Target, an actinomycete (S)-ureidoglycine aminohydrolase cupin domain-containing protein: MSDRLLSPDVLAHDLAPLTTLGDAEVGLWGMEPGVDHDTEADEVFVVLAGRGTVEFEDGEVVDLAPGVAVRLRAGERTTWTVTERLRKVYVAR

Starting design, a 94-residue minibinder: MTEEEAQAIAVAALRKILSKRQADKVVVSMTLFARRSRRKGELITRASFREELKKAFRRVGYKQDDPEIFEEIVAIMFRVLSRVYSNFEGALNQ

In silico complex, binder last:
């Protein structure tokens, strides 16, 4: 059986383990509208659906919308504000 | 038990000490571990599961500091995942 197809529709779920690639993990993650604070891991993500912002400690604010790609580094403290249910695919180590 | 049901129980256990995003990522890590081990025909023991869970905690930046709570989480997650994946030590004998 081939393992090429990881998911027929990643947006069917709010959390989807997809695969590993070397030391990195690939998954889908989502957040309902709201505000949350976090300390980040080493990650790249691409927004597939939803809207919001992520604010970094230095005051930089990134608008989130489908197609936006962001690099997060381990230890960064962030504030996420989601206004439309967010789903992102991520690669993290 | 479905994979989704097991994931929800695991997230709930992790939420005692982790944020939602941290808990979700740890569940992804442990699901991928279970799938990978099954694919290789490798048995997951309580000890190997514990070590992999420690790695997942480090990946999300969490340093465990309460061994009783940590072992409780190990027990819960090991039990629920063993009902989904047959390659766990003691599967179906829970």
């Amino acid at each position: 059986m081939s393992d090429r197809l990881l998911s027929p529709d990643v947006l069917a779920h709010d959390l989807a383990p997809l695969t590993t690639l070397g030391d990195a993990e690939v998954g889908l993650w989502g957040m309902e509208p709201g505000v949350d604070h976090d300390t980040e891991a080493d990650e790249v993500f691409v927004v597939l659906a939803g809207r919001g912002t992520v604010e970094f400690e230095d005051g930089e604010v990134v608008d989130l919308a489908p197609g936006v790609a962001v690099r997060l580094r381990a230890g960064e403290r962030t504030t996420w504000t989601v206004t439309e249910r967010l789903r992102k695919v991520y690669v993290a180590r | 038990m479905t994979e989704e049901e097991a994931q929800a129980i695991a997230v709930a256990a992790l939420r005692k000490i982790l944020s939602k995003r941290q808990a979700d990522k740890v569940v992804v890590s442990m699901t991928l571990f279970a799938r990978r081990s099954r694919r290789k025909g490798e048995l997951i023991t309580r000890a190997s599961f514990r070590e992999e869970l420690k790695k997942a905690f480090r990946r999300v930046g969490y340093k465990q500091d309460d061994p009783e709570i940590f072992e409780e989480i190990v027990a819960i997650m090991f039990r629920v995942l063993s009902r989904v994946y047959s390659n766990f030590e003691g599967a179906l004998n829970q």

The site lay mostly on the target's strands. The binder's second helix ran from target Pro17 and neighboring Leu15 to Trp29, Trp80 and the acidic Asp38, Glu40 and Glu43, while its third helix reached target Glu25 and Arg93. All structures and binding effects here came from computational prediction, and none was measured. Mutated residues always belong to the binder, and the baseline is the best design so far.

The first candidate was Arg59Glu, in the third helix. Arg59 had rested against target Glu25 and Arg93, forming a salt bridge with Glu25. The mutation was predicted to hurt binding severely, and the complex could not be modelled reliably. Reversing the charge probably turned attraction to Glu25 into repulsion.

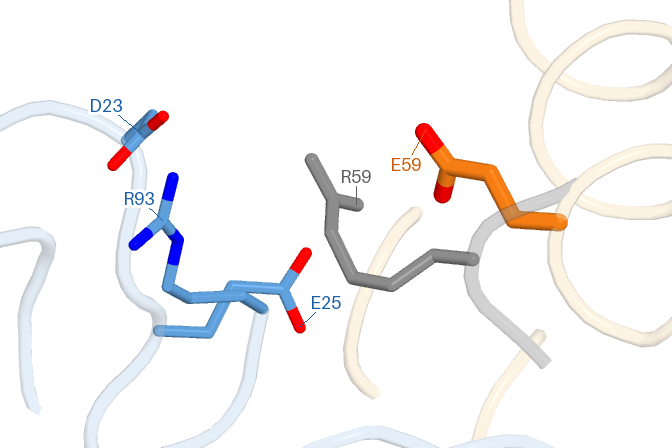
Arg59Glu with target Asp23, Glu25 and Arg93, showing the old side chain in gray, the new in orange and target residues in blue. Throughout, dashed lines are the polar contacts of just the one model drawn; only those that persist from model to model count as bonds in the text.

Gln7Met changed a first-helix residue that only grazed target Leu15 and Pro17. Predicted binding was better than the baseline's, and the mutation was carried forward. Met7 settled against both residues, probably because its flexible, nonpolar chain suited this patch better than an amide. Binder Arg35 also gained contact with target Pro17, while binder Glu4 lost its hydrogen bond to target His13.

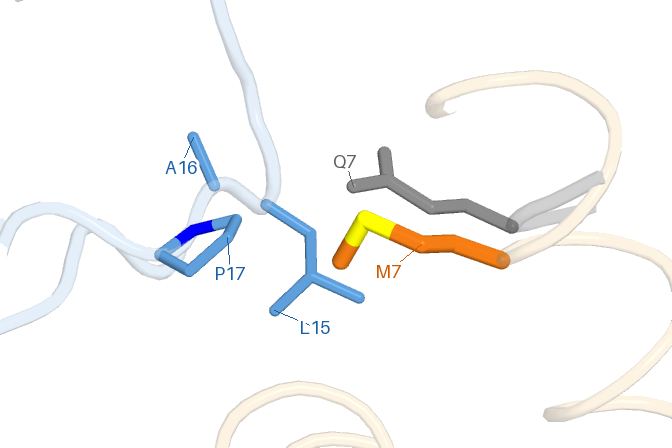
Gln7Met with target Leu15, Ala16 and Pro17.

Glu3Tyr and Asp24Asn came together. Glu3 had brushed target Pro17, while Asp24, in the second helix, lay against target Leu15 and Trp29 and hydrogen-bonded to Trp29. Predicted binding was far lower, with no trustworthy placement of the binder. Asparagine may have been a weaker acceptor for the tryptophan's NH, but the two mutations could not be separated.

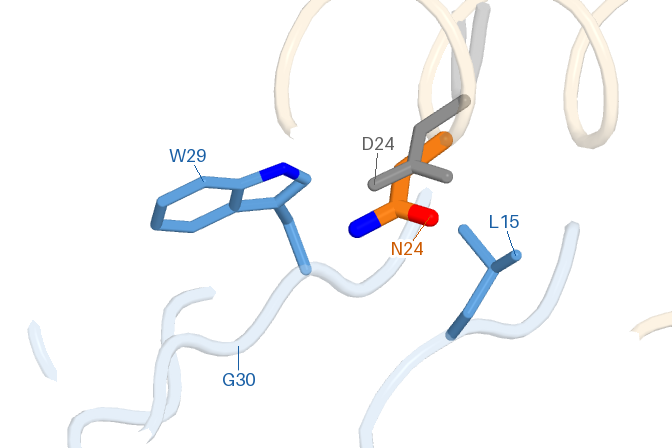
Asp24Asn with target Leu15, Trp29 and Gly30.

The next candidate paired Met7Leu with Arg59Leu. Met7 had covered target Leu15 and Pro17, and Arg59 now supplemented its contacts with a hydrogen bond to the target's Ala92 backbone. The likely result was much worse binding, again without a dependable pose. Leucine could supply neither of Arg59's polar interactions, though the branched residue at 7 may also have mattered.

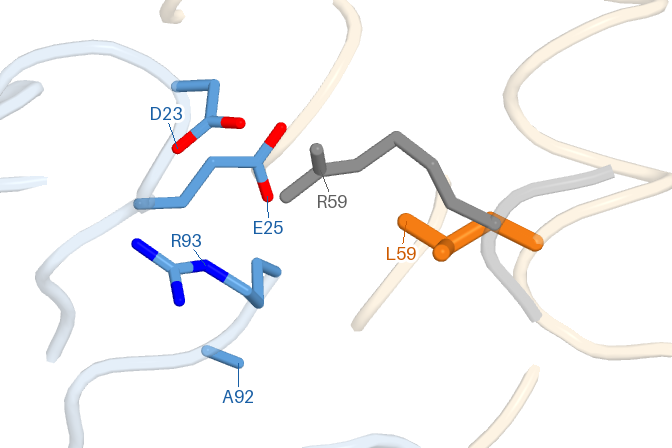
Arg59Leu with target Asp23, Glu25, Ala92 and Arg93.

Leu32Tyr altered a second-helix residue nestled among target Pro17, Thr19, Thr20 and Glu25. Predicted affinity fell far below the baseline's. Tyr32 kept those neighbors and hydrogen-bonded to the target backbone at Leu18, Thr19 and Val26, but binder Lys25 traded its salt bridge with target Glu43 for one with Asp38. The ring may have shifted the helix, so added bonds did not mean a better fit.

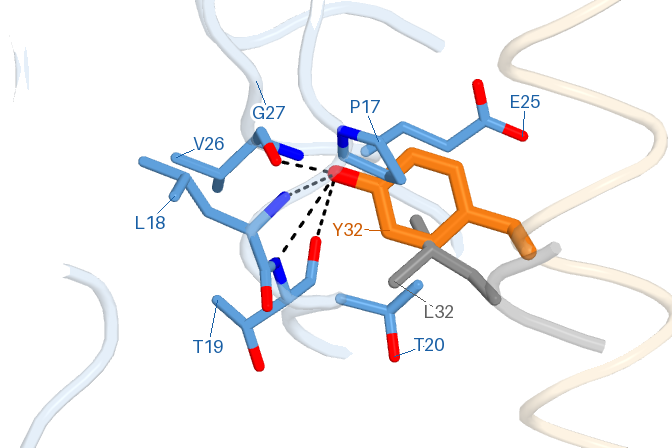
Leu32Tyr with target Pro17, Leu18, Thr19, Thr20, Glu25 and Val26.

Arg21Lys was combined with Gly61Ile. Arg21, in the second helix, had lain against target Trp29, Asp38 and Trp80, with salt bridges to Asp38 and Glu40; Gly61, in a loop, had no steady partner. The pair was predicted to help binding greatly and joined Met7 in the baseline. Lys21 preserved arginine's contacts despite sitting near the like-charged target Lys88, and Ile61 reached target Thr39. Both a compact charge and added nonpolar contact could have helped, but neither was tested alone.

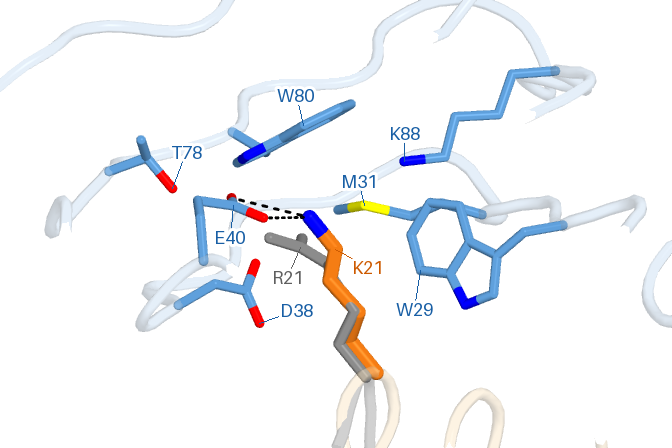
Arg21Lys with target Trp29, Asp38, Glu40, Trp80 and Lys88.

Arg39Glu reversed a second-helix charge that had only skimmed target Asp3. Predicted binding was on par with the baseline, which was retained. Glu39 made no lasting contact, suggesting that this position contributed little.

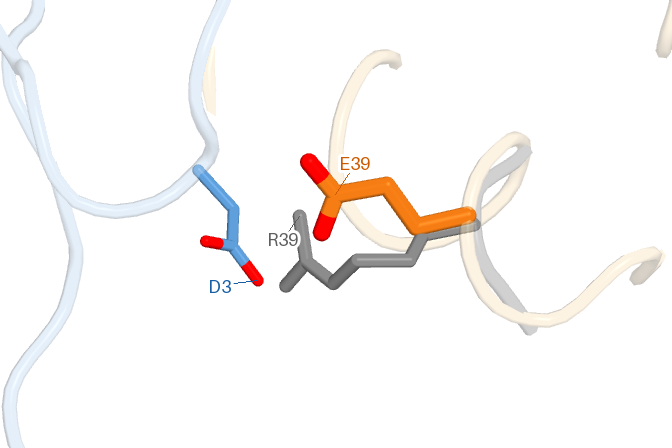
Arg39Glu with target Asp3.

Arg39Lys and Arg59Tyr changed that same marginal residue along with the partner of target Glu25 and Arg93. Modelled binding was lower. Lys39 formed a salt bridge with target Asp3, but Tyr59 had no steady contact, and binder Lys21 and Lys25 lost their bridges to target Asp38 and Glu43. Given the earlier results at both positions, losing Arg59 was the likelier cause.

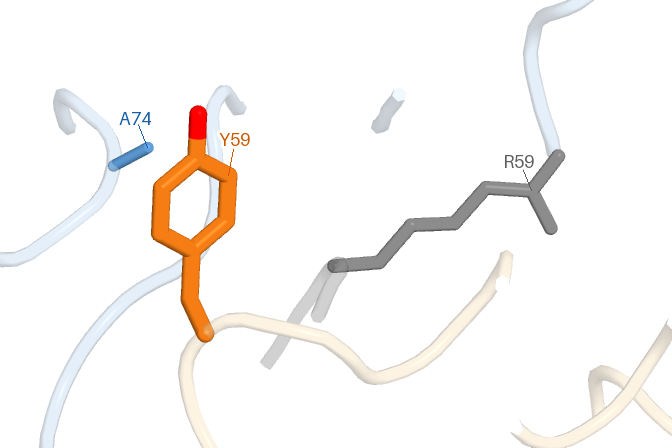
Arg59Tyr with target Ala74, the old binder laid onto the new pose.

Lys25Arg enlarged the second-helix residue that formed a salt bridge with target Glu43. The prediction was for worse binding. Arg25 kept the bridge and touched target Tyr90, but approached target Lys88, while binder Lys21 lost its bridge to target Asp38. The larger group may have crowded neighboring positive charges.

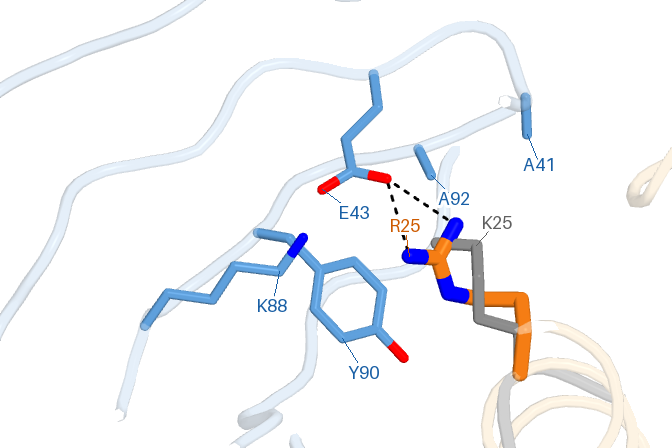
Lys25Arg with target Glu43, Lys88 and Tyr90.

Arg58Lys and Ile61Pro followed. Arg58, in the third helix, had no steady partner, and Ile61 leaned on target Thr39. Computed affinity was lower than the baseline's. Lys58 stayed unengaged and Pro61 still met Thr39, but binder Lys21 again lost its bridge to target Asp38. Proline might have constrained the loop, although the local contacts offered no clear explanation.

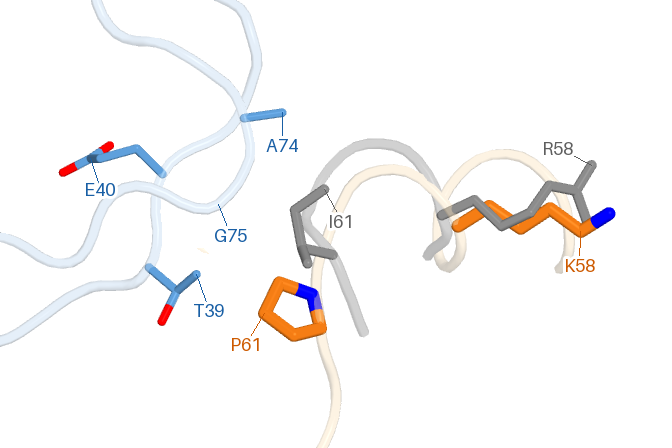
Ile61Pro and Arg58Lys with target Thr39, Glu40, Ala74 and Gly75.

Leu32Asn put a small polar residue where leucine had met target Pro17, Thr19, Thr20 and Glu25. It was predicted to hurt binding badly. Asn32 retained only Pro17 and Thr19, and binder Ile61 came away from target Thr39. The amide probably filled the hollow poorly.

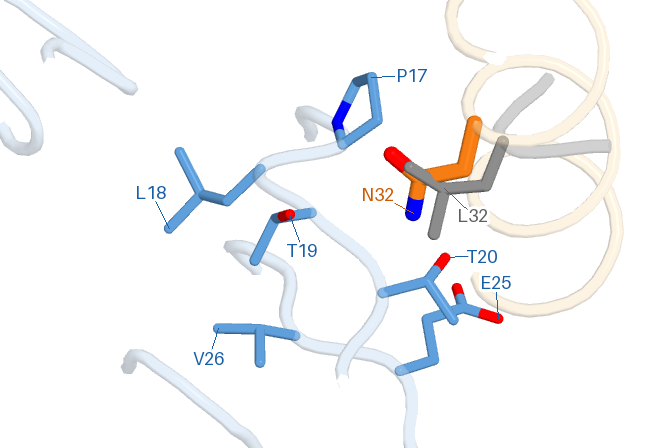
Leu32Asn with target Pro17, Thr19, Thr20 and Glu25.

Glu4Phe came with Lys21Arg. Glu4 had made only slight contact with target His13, while Lys21 sat among the target's tryptophans and acids. Predicted binding was worse than the baseline's. Phe4 lay against His13, whereas Arg21 lost contact with Trp80 and the bridge to Asp38. This hinted at a preference for lysine, although arginine had made those contacts earlier and Phe4 could have contributed.

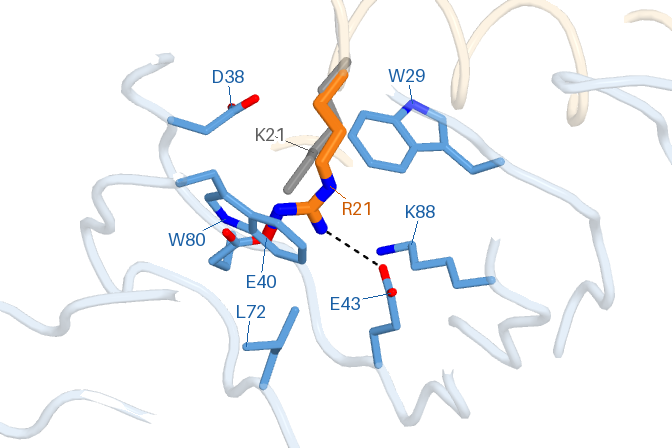
Lys21Arg with target Trp29, Asp38, Glu40, Trp80 and Lys88.

Val11Gln and Leu32Met changed a first-helix residue at the fringe of target Leu15 and the leucine in the hollow beside target Pro17. Expected binding was far lower. Gln11 had no steady contact, while Met32 kept all of leucine's partners. The contacts did not explain a drop this large, and either mutation could have caused it.

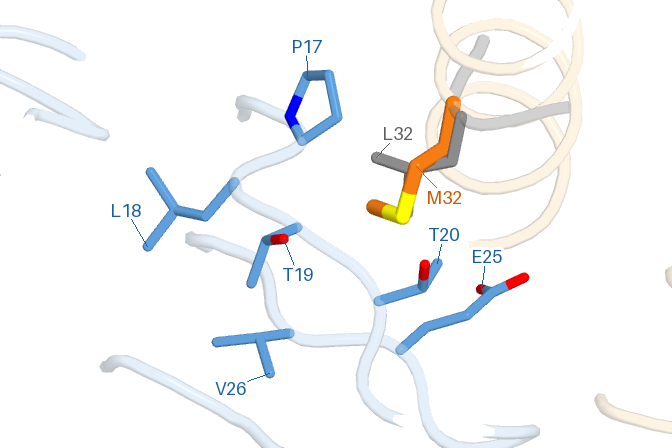
Leu32Met with target Pro17, Thr19, Thr20 and Glu25.

Leu32Ile placed an isomer in leucine's spot among target Pro17, Thr19, Thr20 and Glu25. The likely outcome was much worse binding. Ile32 lost Thr19 and kept the rest. Alongside the other substitutions here, this suggested that leucine's particular shape mattered beyond its nonpolar character.

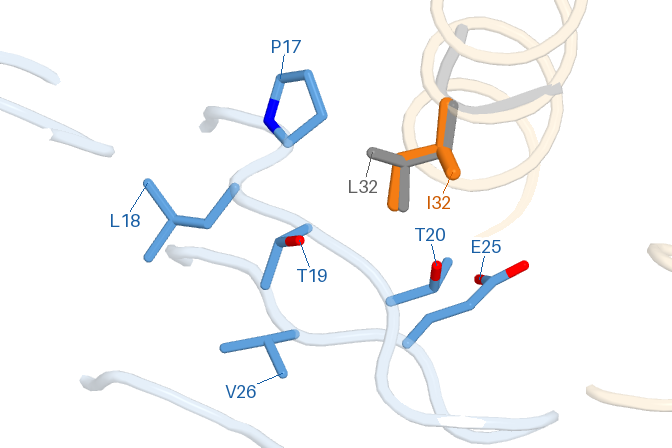
Leu32Ile with target Pro17, Thr19, Thr20 and Glu25.

Val28Lys changed the second-helix residue seated against target Leu15 and Pro17. Predicted affinity dropped far below the baseline's, and no credible pose emerged. A long, charged side chain was probably hard to bury against this nonpolar patch.

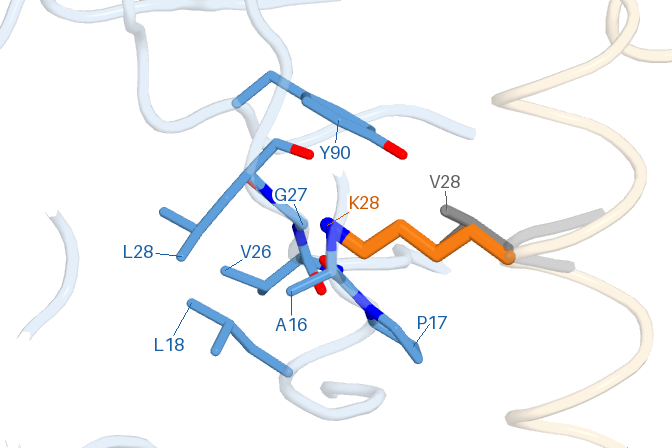
Val28Lys, laid onto the earlier design's pose, with target Ala16, Pro17, Leu18 and Val26.

Asp24Ile replaced the residue that touched target Leu15 and hydrogen-bonded to target Trp29. It was predicted to hurt binding greatly. Ile24 still touched both but could not form the bond; binder Lys21 also lost its bridge to target Asp38, and binder Val28 left target Leu15. Together with the Asp24Asn candidate, this suggested that a carboxylate helped hold the helix in place.

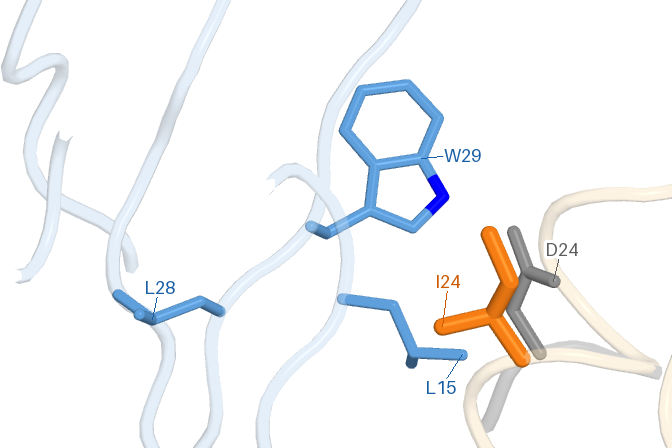
Asp24Ile with target Leu15, Leu28 and Trp29.

The best design carried Gln7Met, Arg21Lys and Gly61Ile, with a confidently modelled interface and far better predicted binding than the start: MTEEEAMAIAVAALRKILSKKQADKVVVSMTLFARRSRRKGELITRASFREELKKAFRRVIYKQDDPEIFEEIVAIMFRVLSRVYSNFEGALNQ

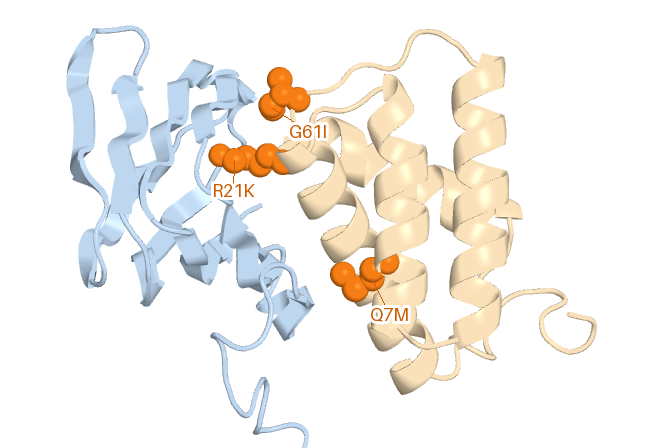
The final complex, with the target pale blue, the binder pale orange and side chains differing from the start as orange spheres.

Overall, the predictions favored closely fitted nonpolar side chains around target Leu15 and Pro17: methionine at binder position 7, valine at 28 and leucine specifically at 32. They favored Asp24 as an acceptor for target Trp29, and positive charges facing the target's acids, with Lys21 at Asp38 and Glu40, Lys25 at Glu43 and Arg59 at Glu25. Ile61 added contact with target Thr39, though its benefit was never separated from that of Lys21. Binder Ser29, hydrogen-bonded to target Glu25, and Thr31 and Arg35, beside target Pro17, completed the interface but went untested, while position 39 tolerated charge reversal.

The predictions argued against replacing Arg59 or Asp24, placing lysine at 28, reshaping Leu32 or enlarging Lys25 near target Lys88. Extra contacts often failed to pay off, and several weaker candidates had lost the salt bridge between binder position 21 and target Asp38.